Interviewer: The target is a DUF2249 domain-containing protein from Verrucomicrobiota: MIEHGFTIDVRGLEPPQPMVRILEKLASMPKGSVLKAHTDRRPVHLLDILNMRGFTATTEEQPDGSFITTIRC

The starting antibody Fv, numbered sequentially along its heavy chain (HC) and light chain (LC), is: VH: QVQLQQSGPELVRPGASVKMSCKASGYTRTSQVIHWVKQRPGQALEWIGMIIIVIEFATLNQKFRGKATLNVDKSSNTAYMQLSSLTSEDSAVYYCARHGDKGHYWGQGTTLTVSS VL: DIQMTQSPASLSASVGETVTITCRASENIRKWLTWYQQKQGKSPQLLVYNAKKLAEGVPSRFSGSGSGTQFSLKINSLQPEDFGGYFCQHRYDLPLTFGGGTKLEVK

Folding the sequences together gives this model.
């Protein structure tokens, strides 16, 4: 366990708070860390922002219809 | 208690720029987003954009790219909006609004009049 | 962009009456609709968020309903302080957009 792994659950929050909380969490994390973010829906705007800023991100739909996005700094 | 205090009214000429401020006081939460909204009489309100204070990240409504610029001074907890190349269409009341987990707070508004 | 169509644009009613204001979204916005009240010359104030949840301090005579594309704000037993402006806003996607507003006037 040499990589810092973090999670955040932002389901149920009024938009745009899910994106805001994820971006704030990312900014507070050590470089090389991994964040798993749990959202109610596919976070299209967040993914666009992350892609433009050079982050690696992948999103996986969960059985209950929610989404987990794995973000590497 | 959180309050948003906006800068005073502005009277400017076409072609100029203006910078208005929105100072948050009583702030105790880390997740703070300042939204900016334009209100002209007889028209729907328009969302200009938002800025996330802690990380100084702004995003704009595409309609306002090239018109508005959002910034923040974290040390004074003050958000700024600059409007450039002013025309009469920019005459409006501009609000800042804070969106938190359980509350939305609006500043008192800044009236901008663009007059030749 | 998601358009919000609000109706009616103006509405006259008497104290004690029940009124309903509606907003239609051009796309499915699930529950992410917010209602505001704005008195003449004042800042907007939050009434309802997540389509149906009353903001703190808002009287129970206000209620929100709907999901998807059709939403309503109902005001039971109007009080003198309820006259003024009302508008909806979706928060589903960027840009955030507003309904055109409703002016509620005393008859």
């Amino acid at each position: 366990m040499i990589e810092h792994g973090f999670t955040i659950d932002v389901r149920g929050l009024e938009p745009p708070q899910p994106m805001v909380r994820i971006l704030e969490k990312l900014a507070s994390m050590p470089k090389g860390s991994v964040l798993k973010a749990h959202t109610d829906r596919r976070p299209v705007h967040l993914l666009d922002i992350l892609n433009m800023r050079g982050f690696t991100a992948t999103t996986e739909e969960q059985p209950d219809g929610s989404f987990i996005t794995t973000i590497r700094c | 208690q959180v309050q948003l205090q906006q800068s005073g009214p502005e009277l400017v000429r076409p072609g100029a720029s203006v910078k208005m401020s929105c100072k948050a006081s009583g702030y105790t939460r880390t997740s703070q987003v300042i939204h900016w909204v334009k209100q002209r009489p007889g028209q729907a309100l328009e969302w200009i954009g938002m800025i996330i204070i802690v990380i100084e990240f702004a995003t704009l409504n595409q309609k306002f790219r090239g018109k508005a610029t959002l910034n923040v001074d974290k040390s004074s907890n003050t958000a700024y909006m600059q409007l450039s190349s002013l025309t009469s269409e920019d005459s409006a009341v501009y609000y800042c609004a804070r969106h938190g987990d359980k509350g939305h707070y609006w500043g008192q508004g800044t009236t901008l009049t663009v007059s030749s | 962009d998601i358009q919000m169509t609000q109706s009616p644009a103006s509405l006259s009613a008497s104290v004690g009456e029940t009124v309903t204001i509606t907003c239609r979204a051009s796309e499915n916005i699930r529950k992410w609709l917010t209602w505001y009240q704005q008195k003449q010359g004042k800042s907007p104030q939050l009434l309802v968020y997540n389509a149906k949840k009353l903001a703190e301090g808002v009287p129970s005579r206000f209620s929100g309903s709907g999901s998807g594309t059709q939403f309503s704000l109902k005001i039971n037993s109007l009080q003198p302080e309820d006259f003024g402006g009302y508008f909806c806003q979706h928060r589903y996607d960027l840009p955030l957009t507003f309904g055109g507003g409703t002016k509620l006037e005393v008859k």

Designer: All structures and outcomes here are computed predictions about the interface, and none is supported by experiment.

Interviewer: The first round swaps HC F to M at position 57. What happens?

Designer: Predicted affinity holds level, so the start remains the baseline. HC F57 rests against target I49, while the flexible methionine also reaches target L23 and R53. Touching more residues brings no evident benefit.

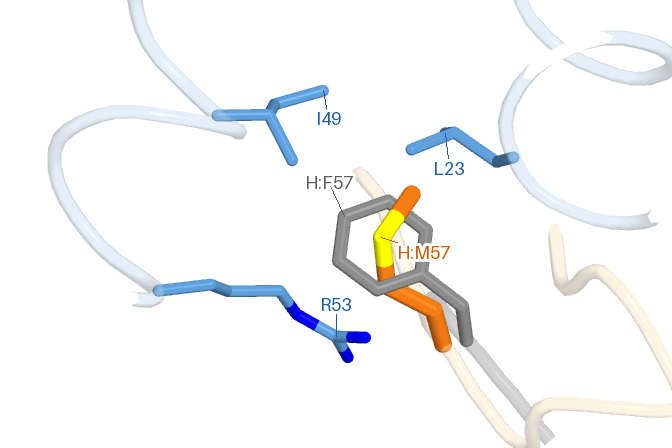
HC F to M at position 57, with the old side chain gray, the new one orange, and target L23, I49 and R53 blue. Only one of the repeated predictions is pictured each time, with dashes for its possible hydrogen bonds; the text follows the consensus of the predictions, so the two can differ.

Interviewer: And LC Y to F at position 92?

Designer: It ties by the score and is set aside. Both rings lie against target R41, and the hydrogen bond to it comes from the binder's backbone, so it survives removal of the hydroxyl.

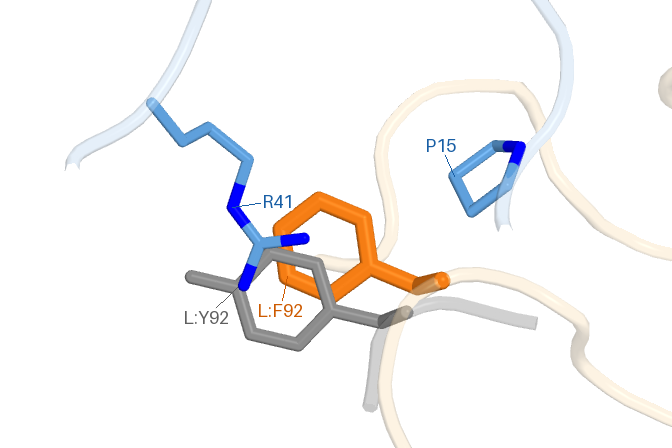
LC Y to F at position 92, beside target P15 and R41.

Interviewer: What about LC L to F at position 94?

Designer: Predicted affinity rises, making this the baseline. Leucine only grazes target H45, whereas phenylalanine settles against target P16, M19 and H45. The larger ring probably fills space over this largely nonpolar patch. Nearby, LC R91 gains contact with target P15, while LC W32 loses contact with target L13 and E14.

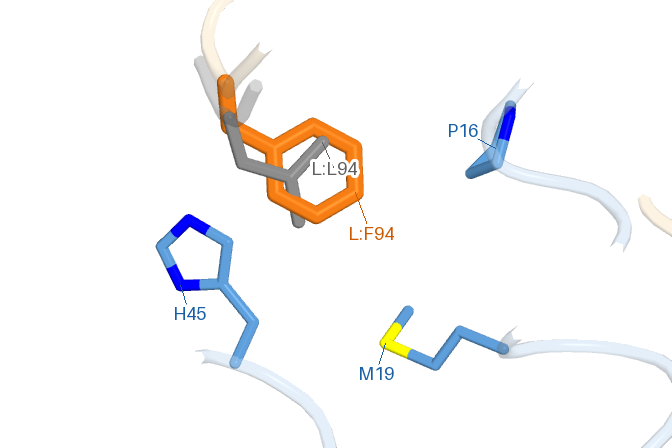
LC L to F at position 94, with target P16, M19 and H45.

Interviewer: Next come HC F to V at position 57, HC D to S at position 101 and LC L to F at position 96.

Designer: The combination is superior by the score, and all three swaps join the baseline. LC F96 covers target P15 and P16, where leucine only brushed P16, and aromatic faces generally suit proline rings. HC V57 only skims target I49 and R53, and HC S101 gives up a salt bridge to target R21. Target H45 now hydrogen-bonds to HC T59 instead of LC D93. The proline contact may outweigh the losses, but no swap can be credited alone.

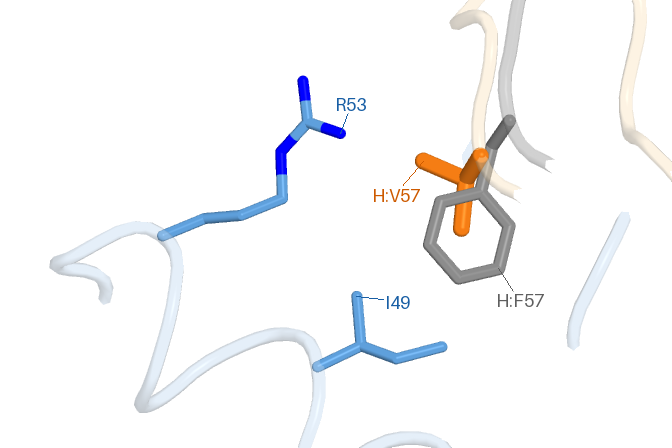
HC F to V at position 57, near target I49 and R53.

Interviewer: How about HC I to N at position 55, HC V to A at position 57 and LC R to K at position 30?

Designer: Predicted affinity hardly moves, and the baseline stays. HC N55 trades contact with target L23 for contact and a backbone hydrogen bond with target R53, while HC A57 meets target I49. LC K30 leaves target R41, removing both a contact and a close pairing of positive charges. Gains and losses may cancel.

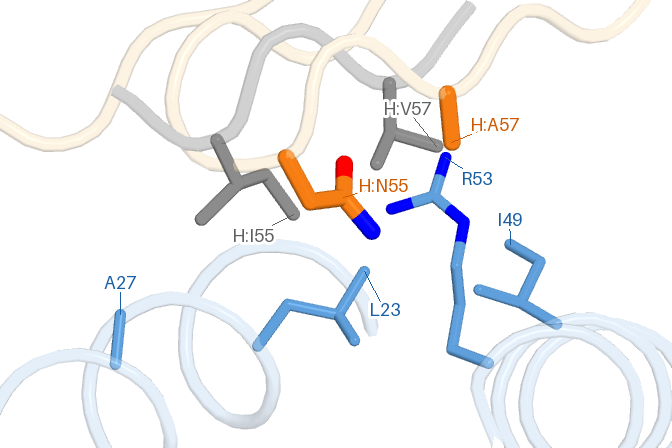
HC I to N at position 55 and V to A at position 57, with target L23, A27, I49 and R53.

Interviewer: What does HC I to V at position 55 do?

Designer: Predicted affinity rises, and the swap enters the baseline. Valine keeps isoleucine's contact with target L23 and adds a backbone hydrogen bond to target R53. HC V57 now reaches that leucine too. The shorter side chain plausibly lets the loop sit closer while preserving a nonpolar contact that asparagine lacked.

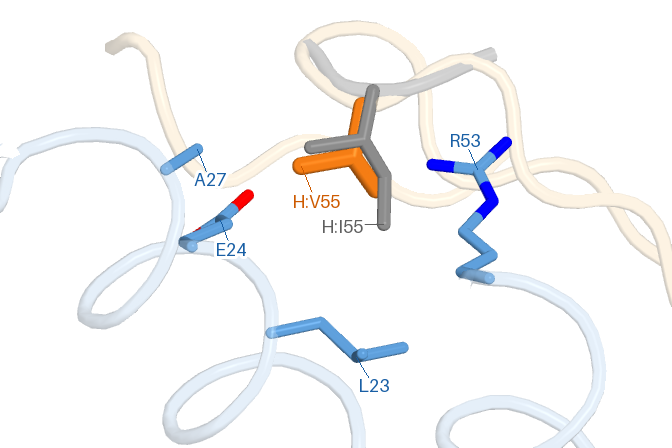
HC I to V at position 55, among target L23, E24, A27 and R53.

Interviewer: Now take HC V to Q at position 55, LC W to Y at position 32 and LC N to K at position 50.

Designer: That design is inferior by the score and is dropped. HC Q55 retains valine's contacts, and LC K50 gains a hydrogen bond to the backbone of target G12. However, LC Y32 misses target L13, which tryptophan covers in the baseline, and LC F94 loses target P16 and M19. Reduced nonpolar packing may be the cost, though the swaps cannot be separated.

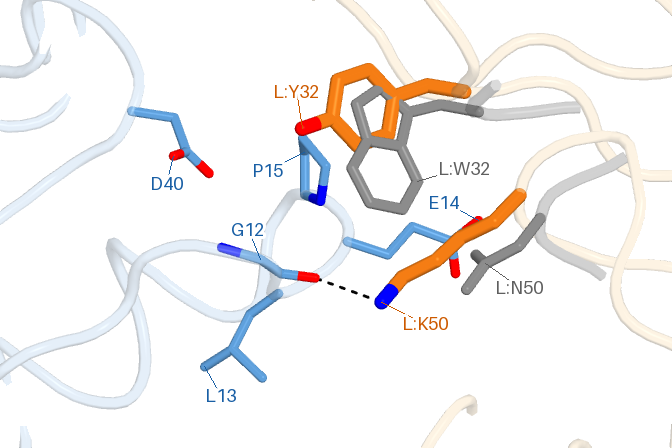
LC W to Y at position 32 and N to K at position 50, with target G12, L13, E14 and P15.

Interviewer: What follows from HC T to Y at position 30, HC V to R at position 54 and LC R to Y at position 30?

Designer: The result is level by the score, so none is kept. Neither tyrosine finds a lasting contact, whereas HC T30 brushed target E24 and LC R30 lay against target R41. HC R54 touches target E24 as valine did, without the salt bridge their charges might suggest.

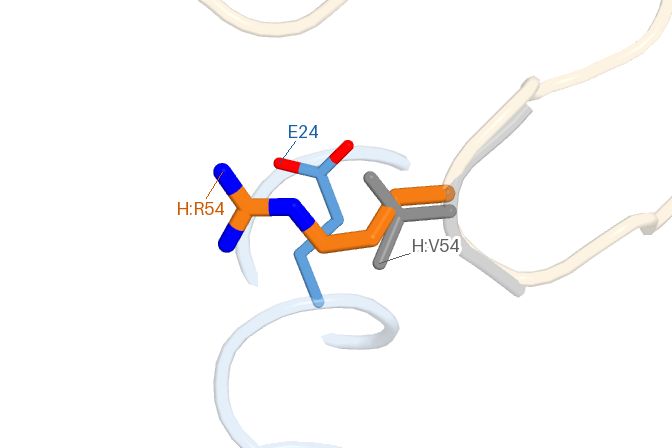
HC V to R at position 54, next to target E24.

Interviewer: And LC Y to M at position 92?

Designer: Predicted affinity is essentially unchanged, and tyrosine stays. Methionine preserves the packing and backbone hydrogen bond with target R41, suggesting that this position needs no ring.

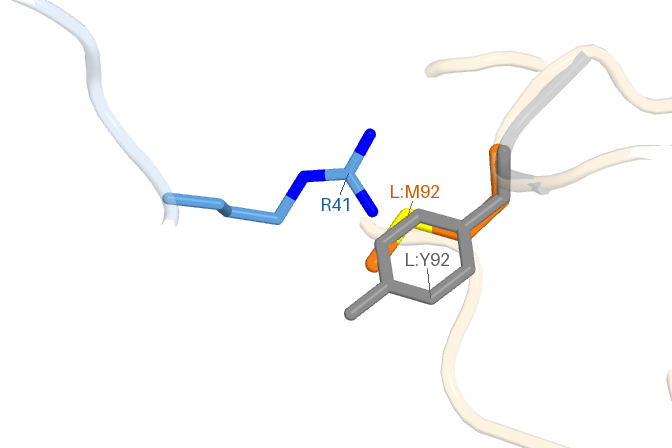
LC Y to M at position 92, beside target R41.

Interviewer: This round has HC T to K at position 30, LC W to V at position 32 and LC R to T at position 91.

Designer: Predicted affinity falls, so the baseline stands. LC V32 keeps target P15 but lacks tryptophan's reach to target L13 and E14. LC T91 loses arginine's salt bridge to target E14 and hydrogen bond to the backbone of target P15. HC K30 makes no stable contact. Thinner coverage of this target loop is the likely cause, and either LC swap could contribute.

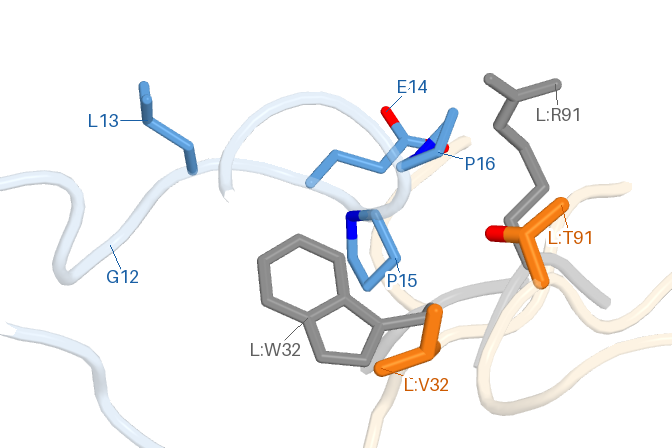
LC W to V at position 32 and R to T at position 91, along target G12 through P16.

Interviewer: What of HC I to M at position 34, HC S to G at position 101 and LC R to H at position 91?

Designer: They match the baseline by the score and are not adopted. LC H91 leans on target P15 but loses arginine's polar bonds. HC G101 adds a backbone hydrogen bond to target E14, which might compensate. HC position 34 has no persistent target contact with either residue.

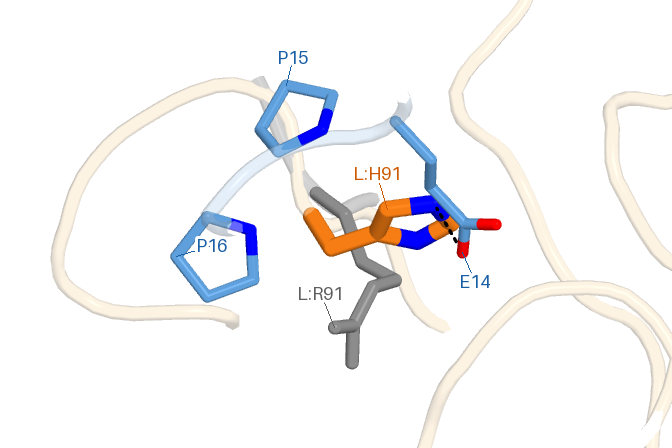
LC R to H at position 91, with target E14, P15 and P16.

Interviewer: Then HC S to D at position 31, LC F to S at position 94 and LC F to D at position 96?

Designer: Predicted affinity falls sharply, and the swaps are discarded. The binder shifts on the target. HC D31 loses serine's hydrogen bond to target E24, whose charge may repel it. LC S94 only grazes target H45, and LC D96 holds nothing, so both rings' contacts with the target prolines vanish. Small polar residues probably suit that patch poorly, although each swap's share is unknown.

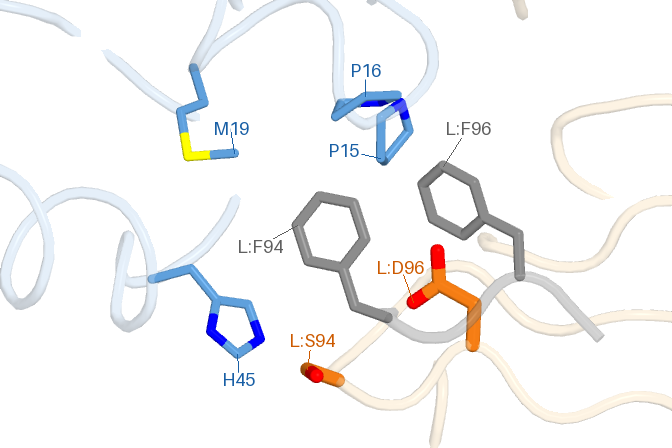
LC F to S at position 94 and F to D at position 96, with target P15, P16, M19 and H45.

Interviewer: Consider three LC swaps: R to S at position 30, R to T at position 91 and Y to H at position 92.

Designer: There is no real change in predicted affinity, and none carries forward. LC S30 lets go of target R41, while LC H92 adds a hydrogen bond to it. LC T91 replaces the salt bridge to target E14 with a hydrogen bond. Since threonine is tolerated here, its earlier setback may owe more to the accompanying loss of LC W32.

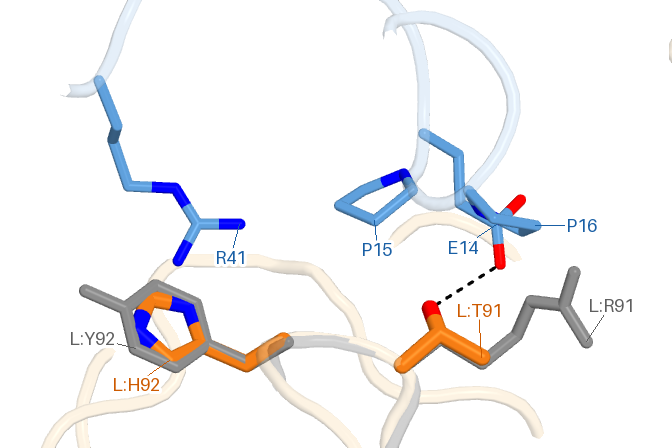
LC Y to H at position 92 and R to T at position 91, with target E14, P15, P16 and R41.

Interviewer: What about LC R to H at position 91 alone?

Designer: By the score it is a draw, so arginine remains. Histidine only brushes target E14 and P15, losing both polar bonds. The salt bridge apparently adds little net benefit, perhaps because pulling charges out of water is costly.

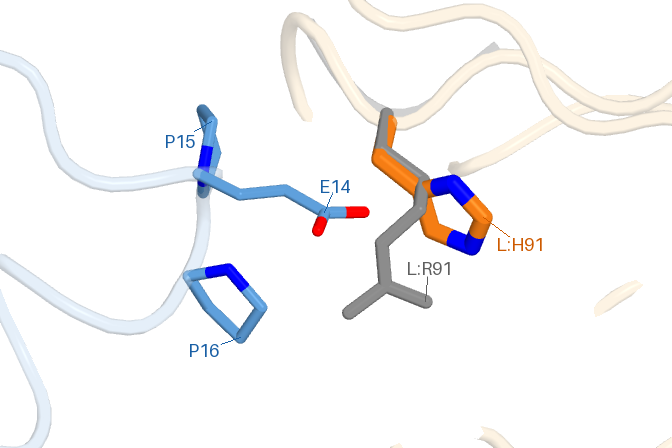
LC R to H at position 91, near target E14, P15 and P16.

Interviewer: And LC R to L at position 91?

Designer: Predicted affinity stays about the same, leaving the baseline in place. Leucine rests against target E14 without either of arginine's polar bonds, further evidence that the charge is dispensable.

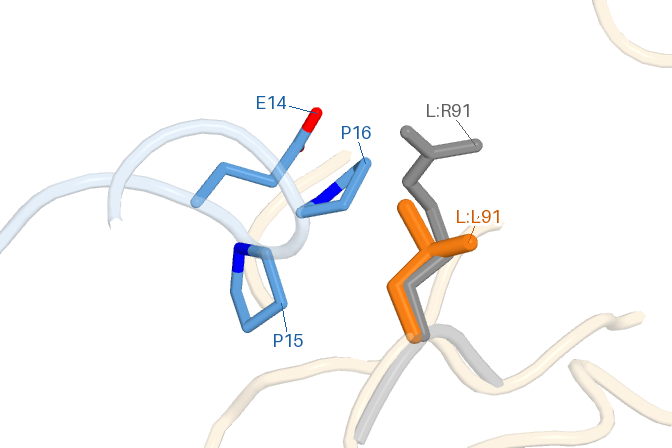
LC R to L at position 91, facing target E14, P15 and P16.

Interviewer: How does LC T to H at position 34 fare?

Designer: It is equivalent by the score and is not retained. Histidine hydrogen-bonds to target E14, which threonine scarcely reaches, but LC F96 loses contact with target P15, possibly offsetting the gain.

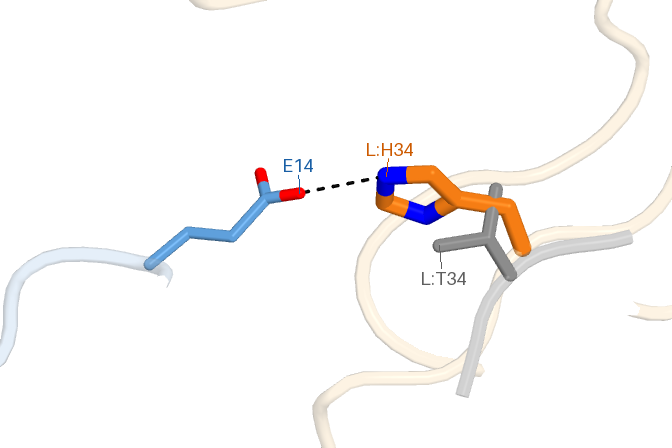
LC T to H at position 34, beside target E14.

Interviewer: What about HC H to N at position 35, LC Y to I at position 92 and LC D to Q at position 93?

Designer: This set is inferior by the score and is left out. HC N35 loses a faint touch on target P16, while both LC positions meet target R41 much as before. LC F96 slips off target P15, but that also happens in neutral rounds, so the contacts do not explain the decline.

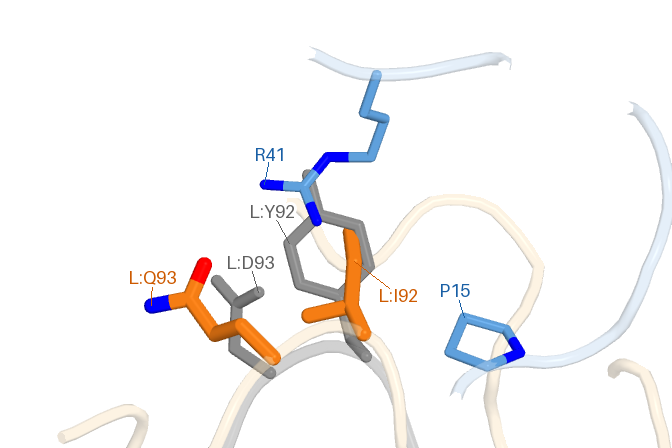
LC Y to I at position 92 and D to Q at position 93, with target P15 and R41.

Interviewer: Which design is best overall?

Designer: The baseline from round six, which is far superior to the start by the score and has a confidently predicted interface. It carries HC V55, V57 and S101 with LC F94 and F96: VH: QVQLQQSGPELVRPGASVKMSCKASGYTRTSQVIHWVKQRPGQALEWIGMIIIVVEVATLNQKFRGKATLNVDKSSNTAYMQLSSLTSEDSAVYYCARHGSKGHYWGQGTTLTVSS VL: DIQMTQSPASLSASVGETVTITCRASENIRKWLTWYQQKQGKSPQLLVYNAKKLAEGVPSRFSGSGSGTQFSLKINSLQPEDFGGYFCQHRYDFPFTFGGGTKLEVK

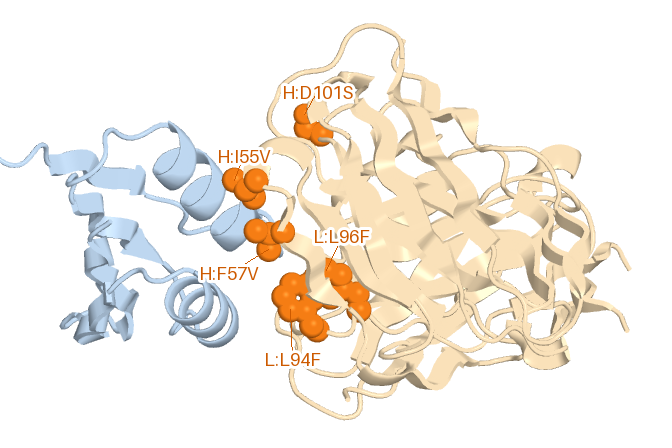
The final complex, with the target pale blue, the binder pale orange and side chains that differ from the start as orange spheres.

Interviewer: So what does this target want from a binder?

Designer: The predictions favor aromatic cover around target P15 and P16. LC F94 has the cleanest support, while the evidence for LC F96 and W32 comes from combined swaps. Along target V20, L23 and I49, they favor compact nonpolar side chains, especially HC V55 with its backbone bond to target R53, alongside HC V57 and the untested HC V33 and I52. HC S31 and T59 supply hydroxyl hydrogen bonds to target E24 and H45.

LC positions 91 and 92 accept varied side chains, and extra polar bonds do not reliably raise predicted affinity. The predictions argue against shrinking LC W32 and, most strongly, against the combination of small polar residues at LC positions 94 and 96 with an acid facing target E24.